# Editing a nanobody against a TonB C-terminal domain protein

The target was a TonB C-terminal domain-containing protein from Hymenobacter sp. DG25B, and the sequence used may be just one domain of it. The site lay along a strand near its C-terminus and took in neighbouring strands, part of a helix and the loop following that helix.

Target sequence: MRQNYQTYQSLASTVTLRFRIIIMPDGSIKSSDLLDKEFSTDGTEYSSESSLLLEKEARKAIGTLRFAPANRQDTLLLPMKFNIQ

The starting binder, a 124-residue nanobody (VHH): EVQLVESGGGLVQPGGSLRLSCAASGRTSSIFRMGWYRQAPGKGRELVAGIRTYGSNTGYADSVKGRFTISRDNAKNTLYLQMNSLRPEDTAVYYCAFDSTYSPDPMLGDYDYWGQGTLVTVSS

Predicted starting complex, target first:
Amino acid sequence: MRQNYQTYQSLASTVTLRFRIIIMPDGSIKSSDLLDKEFSTDGTEYSSESSLLLEKEARKAIGTLRFAPANRQDTLLLPMKFNIQ
Amino acid sequence: EVQLVESGGGLVQPGGSLRLSCAASGRTSSIFRMGWYRQAPGKGRELVAGIRTYGSNTGYADSVKGRFTISRDNAKNTLYLQMNSLRPEDTAVYYCAFDSTYSPDPMLGDYDYWGQGTLVTVSS
């Protein structure tokens, strides 16, 4: 069951990066593609340079993920949320 | 789908302790954070503790720091909340929660899935 809340997010400046991650049957990552960026309604947009640095950090974090082996290739749609100042 | 089974709520005197448990079952491979919310009568829901499933980073609301400890058993997909030095203002329904959003901050943003809740009453 998913629920909405309003009180604890309203003051933070955030960005959500949404990736498509392709996972091979052995659990390794074949590819990670950035599909979308969403800034919070309470946040300040930041420079294109800061955006690229954040994307680099997100891909580094994706590289630390470990997936269990499976019978087939899999697709993970992964939202990643970061605090920005 | 993920199913959540909470337990451990009850009535306790001020200064007492309780340990809440949450067993998760089903498809848990996409869960990146687990946590506990609470909702006191007449108030909004508050995230009080969170933990990342990749790594061991934890976070707490200021109102519970030093008194509550979140932990998990990775092998059993079981989440715990140890609540010590309980106060009347800790009275609330406590909800186990899971999140499919990655974040380096376990306390940042909404969690996706919530349990049914377990009541904790702190009263003499």

The structures and outcomes were all computed: a prediction, not an assay, decided each comparison. Numbering is sequential along each chain rather than by an antibody scheme. Each variant was compared with its parent, the best design up to that point.

In the starting model, the binder's CDR3 lay against the target strand running from Leu78 to Asn83. The binder's Phe32, in CDR1, touched target Leu65 and Leu78, while its Tyr54, in CDR2, reached target Leu65 and Arg66.

## 1. G109F

With G109F, predicted binding went down sharply. Gly109, in the binder's CDR3, had only grazed target Tyr5, Gln9 and Lys81, yet with phenylalanine there the binder could not be placed reliably. The ring may have had no room, or the loop may have needed a backbone shape that glycine adopts easily.

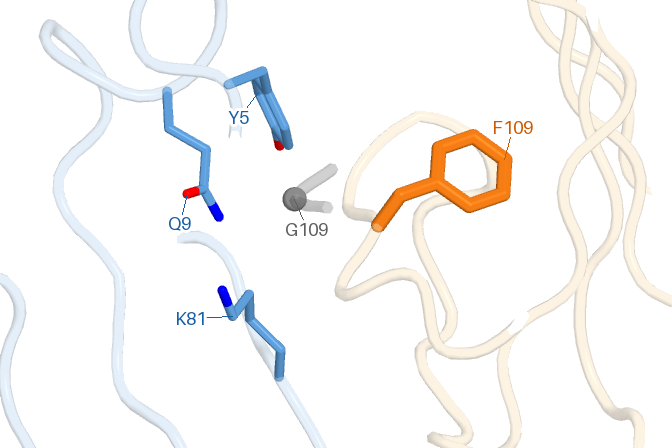
G109F laid onto the parent's pose, with the old residue in gray, the new one in orange and target Tyr5, Gln9 and Lys81 in blue. Only one of the repeated predictions is pictured each time, with dashes for its possible hydrogen bonds; some don't hold up in repeat predictions, and the text doesn't count them.

## 2. L108Q

Once the binder acquired L108Q, the modelled complex was far less stable. Leu108 in CDR3 had rested against target Thr14, Lys81, Phe82 and Asn83, and the variant had no dependable docked position. Glutamine is roughly similar in size but ends in a polar amide, which suggested that this patch preferred a nonpolar cover.

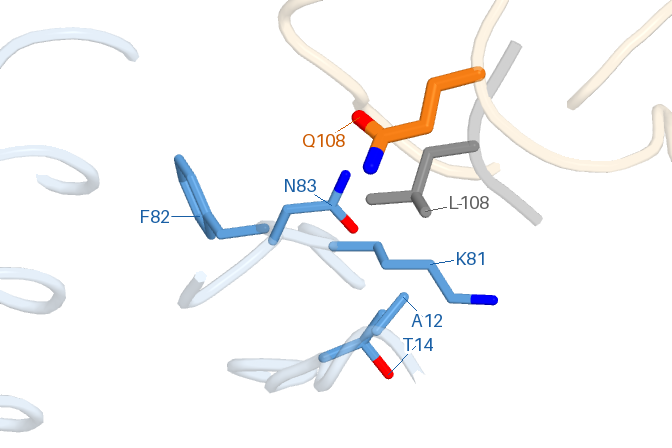
L108Q with target Thr14, Lys81, Phe82 and Asn83.

## 3. D110K

The binder bearing D110K underperformed the parent by a wide margin in the prediction. Asp110 in CDR3 had lain against target Tyr5, hydrogen-bonding to it through both backbone and side chain. With lysine, the arrangement of the complex became uncertain. Losing the side-chain acceptor and bringing a positive charge near target Lys81 could both have contributed.

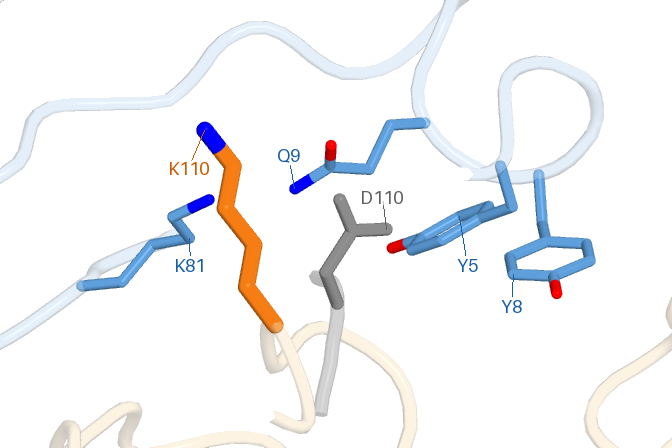
D110K laid onto the parent's pose, near target Tyr5, Tyr8, Gln9 and Lys81.

## 4. G109A

The G109A mutant was expected to bind far less avidly than the parent. Just a methyl group, added where the binder's glycine had skimmed target Tyr5, Gln9 and Lys81, left no trustworthy pose. Since alanine and phenylalanine both fared badly, the position probably needed either glycine's backbone freedom or its complete lack of bulk.

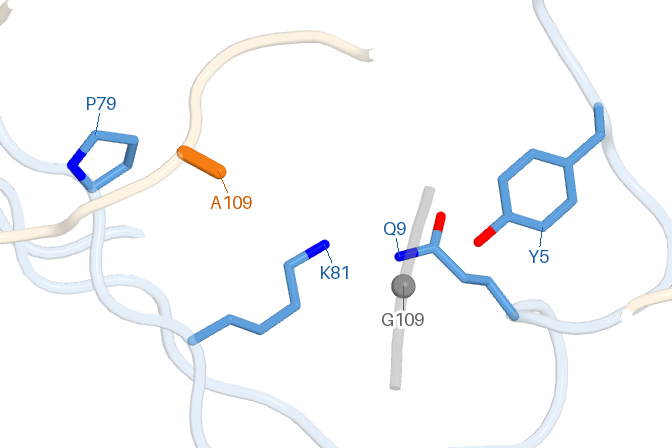
G109A laid onto the parent's pose, near target Tyr5, Gln9, Pro79 and Lys81.

## 5. Y102W

The model's output for Y102W was improved binding, and this variant became the parent. Tyr102 in CDR3 had sat among target Ala61, Leu78, Met80 and Phe82, with its backbone hydrogen-bonded to those of target Pro79 and Lys81. Tryptophan kept these interactions except the one with Leu78. It gained no partner, so the contacts alone did not explain the result, although the larger ring may have filled the nonpolar space between helix and strand more fully.

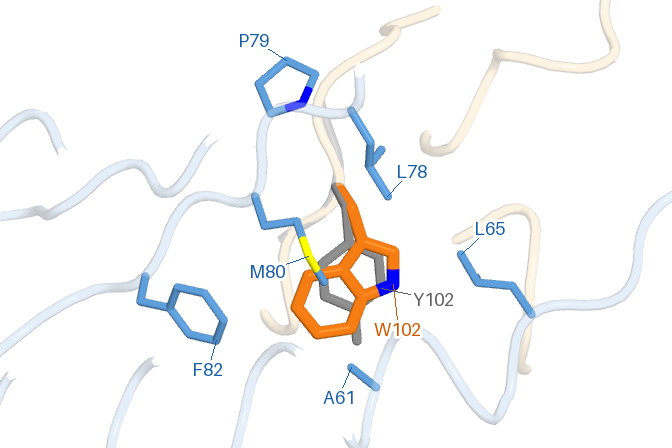
Y102W among target Ala61, Leu78, Met80 and Phe82.

## 6. L108M

L108M gave a worse predicted binder. Methionine still met target Lys81, Phe82 and Asn83, but missed Thr14, which leucine had reached. Elsewhere, binder Phe32 lost target Leu65 and binder Ser103 lost its hydrogen bond to the target Lys81 backbone, while binder Tyr54 picked up target Phe67. A flexible, unbranched chain probably held the loop less precisely than leucine did.

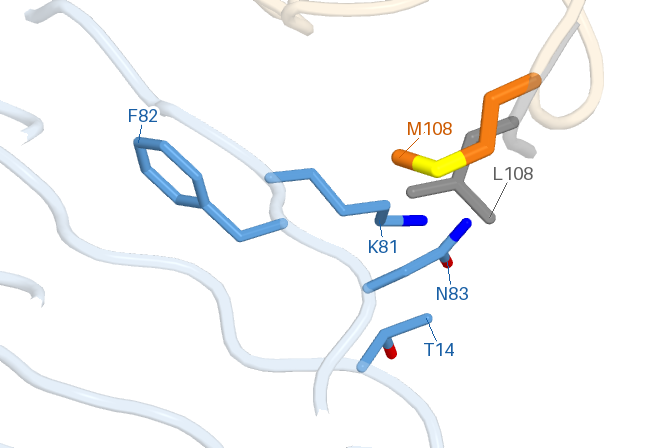
L108M beside target Thr14, Lys81, Phe82 and Asn83.

## 7. W102L

With W102L, computed binding fell steeply. The binder's tryptophan had contacted target Ala61, Met80 and Phe82 while pairing with the target strand through its backbone. Leucine yielded no convincing complex. Being hydrophobic was apparently not enough here, and the position seemed to need a large, flat side chain.

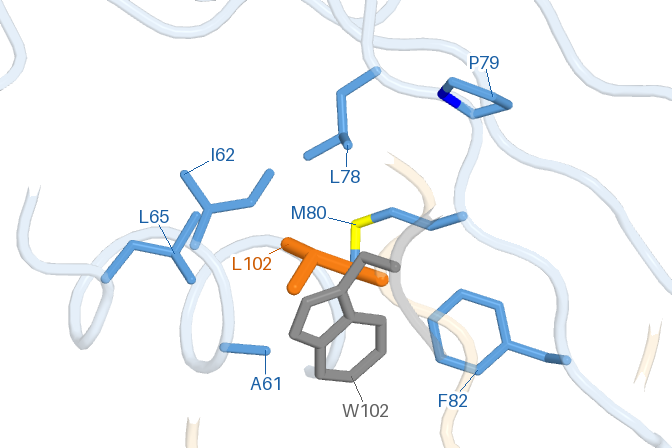
W102L with target Ala61, Leu65, Met80 and Phe82.

## 8. L108I

When the binder acquired L108I, the complex was predicted to be much less stable. Of leucine's target partners, Thr14, Lys81, Phe82 and Asn83, isoleucine retained only Asn83. The two side chains have the same atoms, but isoleucine branches closer to the backbone. Together with the glutamine and methionine results, this pointed to a need for leucine's particular shape.

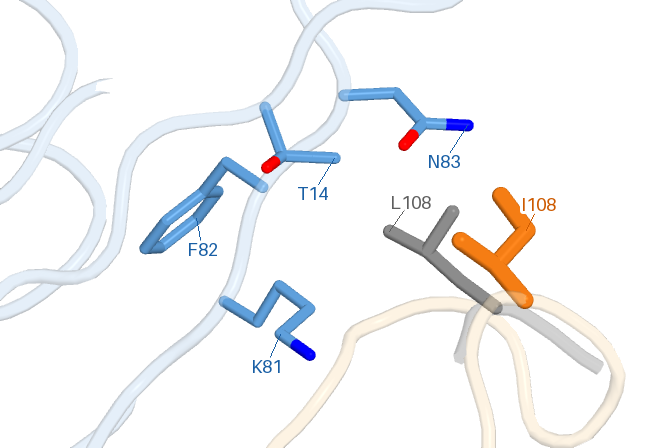
L108I against target Thr14, Lys81, Phe82 and Asn83.

## 9. S29T

The binder bearing S29T outperformed the parent in the model, and the edit was carried forward alongside Y102W. Ser29 in CDR1 had only brushed target Phe67. Threonine settled against that ring, and binder Tyr54 came into contact with it too. Threonine keeps the hydroxyl and adds a methyl group, which plausibly gave the aromatic ring more nonpolar surface to meet.

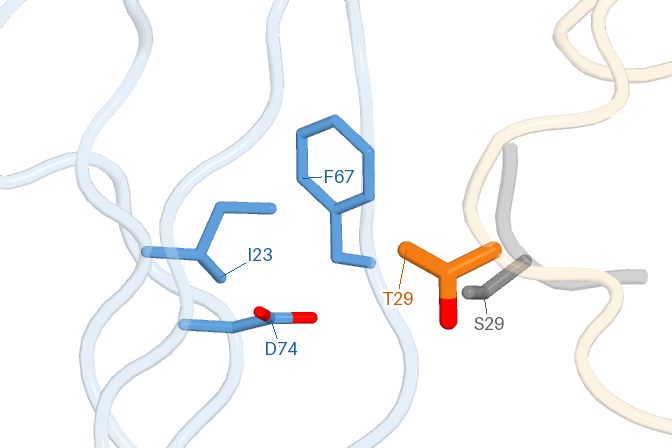
S29T near target Ile23, Phe67 and Asp74.

## 10. S30F

The S30F mutant was expected to bind more avidly than the parent, and it took over that role. Ser30 in CDR1 had made marginal contact with target Leu76, whereas phenylalanine spanned target Ile23, Phe67 and Leu76. Covering this hydrophobic cluster was the likely benefit.

The surrounding contacts also changed. Binder Thr29 and Tyr54 both gave up target Phe67, Tyr54 recovered the hydrogen bond to the target Arg66 backbone seen in the starting design, and binder Trp102 reached target Leu78.

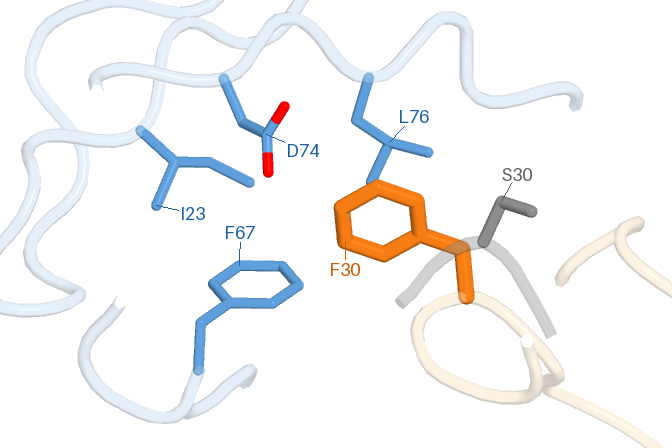
S30F with target Ile23, Phe67, Asp74 and Leu76.

## 11. S103K

For S103K, the model returned severely impaired binding. Ser103 in CDR3 had hydrogen-bonded to the backbone of target Lys81, and the lysine variant could not be docked with any certainty. A short hydroxyl suits a close approach to a backbone. Lysine was probably too long for that, and its charge may have been unwelcome beside the target's own lysine.

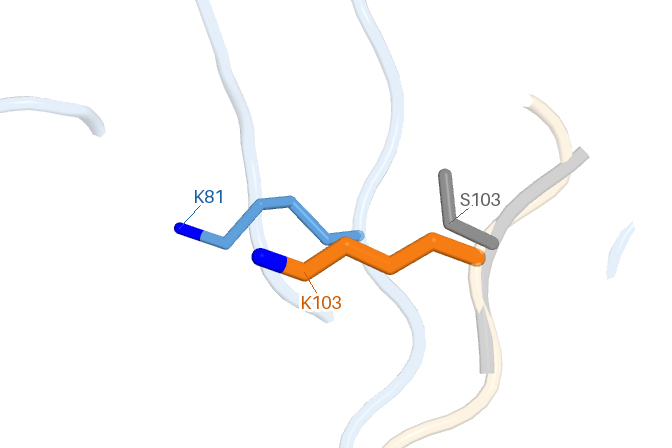
S103K laid onto the parent's pose, beside target Lys81.

## 12. P104Q

P104Q made for a weaker binder in the prediction. Like Pro104 in CDR3, glutamine touched target Phe82, and it added a backbone-to-backbone hydrogen bond with target Lys81 and another bond to the backbone of target Asn83. However, binder Ser103 lost its bond to Lys81, and binder Leu108 came away from Phe82. The new bonds apparently did not repay these losses or the loss of proline's rigidity.

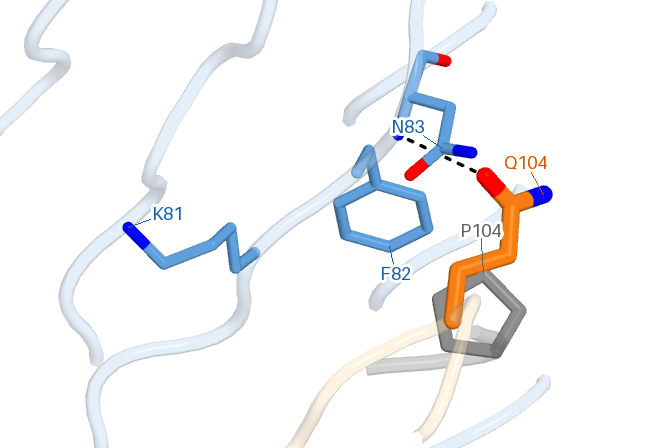
P104Q along target Lys81, Phe82 and Asn83.

## 13. W102F

With W102F, modelled binding dropped a long way. Phenylalanine kept the backbone bonds to target Pro79 and Lys81 and the contacts with Ala61, Leu78 and Met80, but traded target Phe82 for Leu65. The binder shifted, and its Tyr54 lost both target Leu65 and the bond to Arg66. As with leucine, the smaller side chain seemed unable to seat the binder the way tryptophan had.

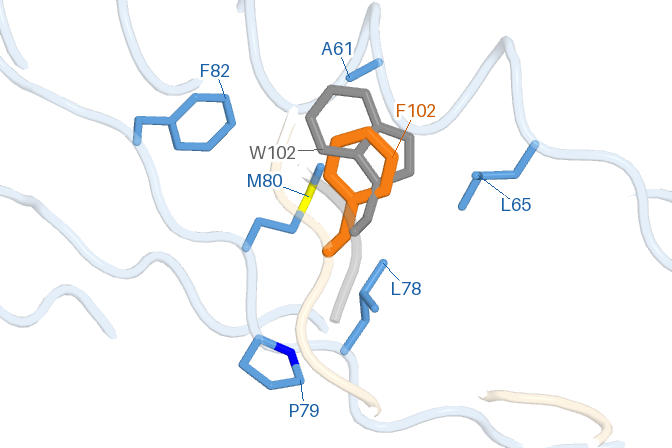
W102F among target Ala61, Leu65, Leu78, Met80 and Phe82.

## 14. P104L

After the binder acquired P104L, the computed complex was less stable. Proline had leaned on target Phe82, while leucine found no consistent partner. A salt bridge appeared between binder Asp110 and target Lys81 without making up the difference. Both a polar and a nonpolar replacement had now lost ground, consistent with proline's ring helping to shape CDR3.

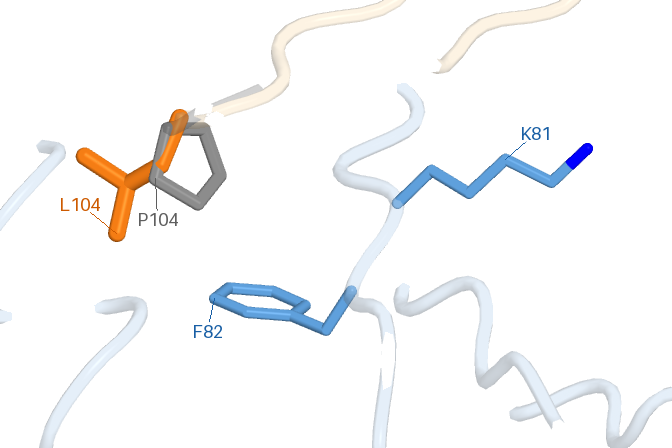
P104L near target Lys81 and Phe82.

## 15. S103R

The binder bearing S103R was predicted to fall far short of the parent. In place of serine's bond to the target backbone, arginine lay against target Lys81, bringing like charges together. Binder Phe30 lost target Ile23 and Phe67, binder Tyr54 lost its bond to target Arg66, and binder Thr29 and Tyr54 met Phe67 instead. A poor fit in CDR3 thus appeared to disturb the other two loops.

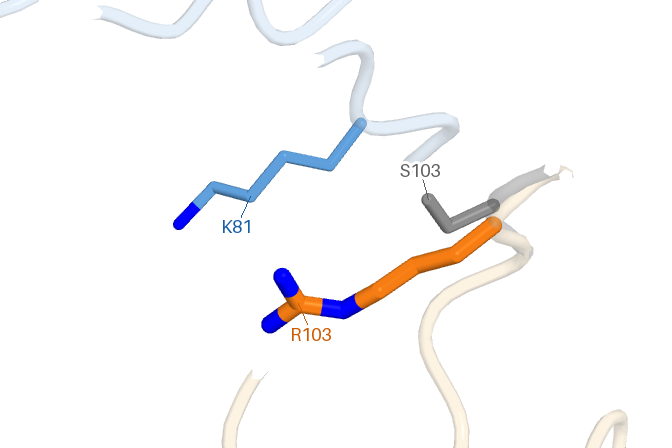
S103R beside target Lys81.

## 16. Y54R

The Y54R mutant was expected to bind about as well as the parent, which was retained. Tyr54 in CDR2 had contacted target Leu65 and hydrogen-bonded to the Arg66 backbone. Arginine made only glancing contact with target Leu65, Arg66 and Phe67. The tyrosine's interactions may therefore have been worth less than they looked.

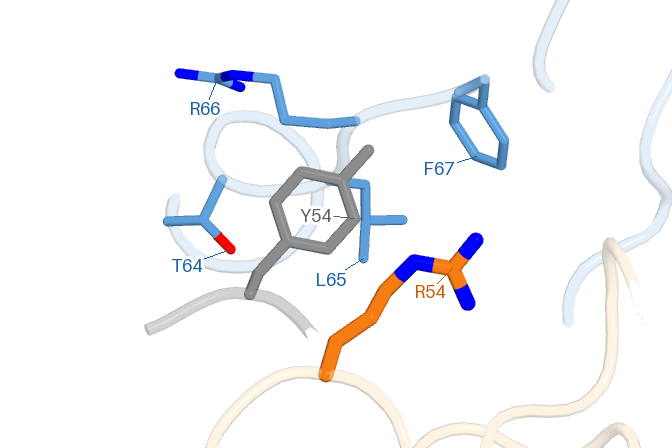
Y54R near target Thr64, Leu65, Arg66 and Phe67.

## 17. F32S

The model's output for F32S was greatly impaired binding. Phe32 in CDR1 had covered target Leu65, Leu76 and Leu78, and serine scarcely reached Leu78. The binder moved: its Phe30 lost target Ile23 and Phe67, and its Tyr54 exchanged the bond to target Arg66 for contact with Phe67. The ring had probably anchored CDR1 on these leucines in a way that a small polar residue could not.

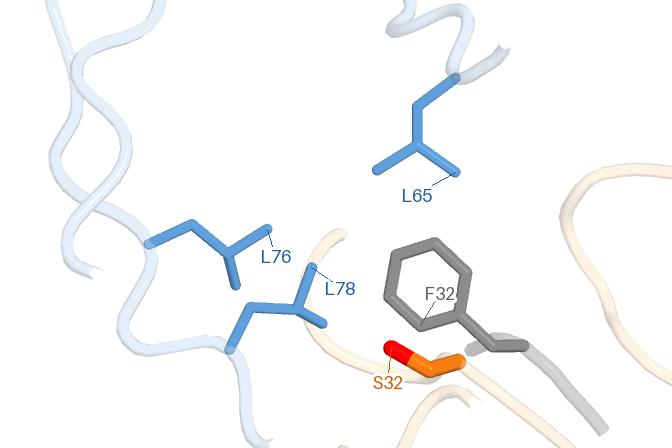
F32S with target Leu65, Leu76 and Leu78.

## 18. S103H

S103H gave a far worse predicted binder. Histidine rested against target Lys81 without serine's hydrogen bond to its backbone. Again, binder Phe30 lost target Ile23 and Phe67, and binder Tyr54 lost its bond to target Arg66. Histidine is mostly uncharged at neutral pH, so extra bulk and the missing hydroxyl offered a better common explanation for the lysine, arginine and histidine results than charge did.

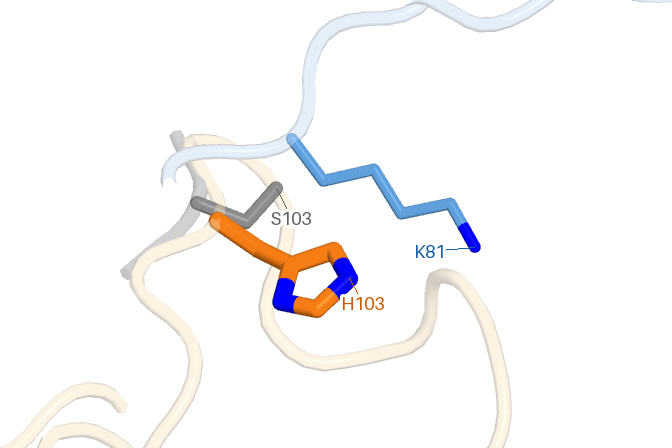
S103H next to target Lys81.

## The final design

The best design overall carried Y102W, S29T and S30F. It was predicted to bind far better than the starting nanobody, and its interface was modelled with confidence.

Final sequence: EVQLVESGGGLVQPGGSLRLSCAASGRTTFIFRMGWYRQAPGKGRELVAGIRTYGSNTGYADSVKGRFTISRDNAKNTLYLQMNSLRPEDTAVYYCAFDSTWSPDPMLGDYDYWGQGTLVTVSS

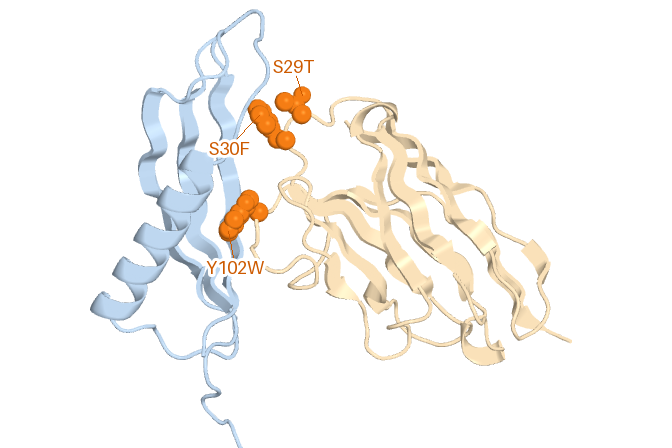
The whole final complex, with the target in pale blue, the binder in pale orange and the side chains changed by S29T, S30F and Y102W as orange spheres.

## What this target wants from a binder

The predictions favored a CDR3 paired with the target backbone at Pro79 and Lys81, with tryptophan at binder position 102 against target Ala61, Leu78, Met80 and Phe82. Tyrosine served less well, and phenylalanine and leucine fell far below tryptophan. Further along the binder loop, they favored the small hydrogen-bonding Ser103, the rigid Pro104, leucine specifically at 108 and glycine at 109. Binder Asp110 was much preferred to lysine, although it was not among the final design's main contacts.

In CDR1, they favored aromatic side chains on the target's hydrophobic surface: binder Phe30 over target Ile23, Phe67 and Leu76, and binder Phe32 over target Leu65, Leu76 and Leu78. Binder Thr29 helped when introduced, but its value after Phe30 arrived was not tested. Binder position 54 tolerated arginine, and binder Thr101, which touched target Pro79, was never varied.

The predictions argued against bulky residues at binder position 103, adding a side chain at 109, positive charge near target Lys81, smaller side chains at binder positions 32 and 102, and even conservative replacements for binder Leu108.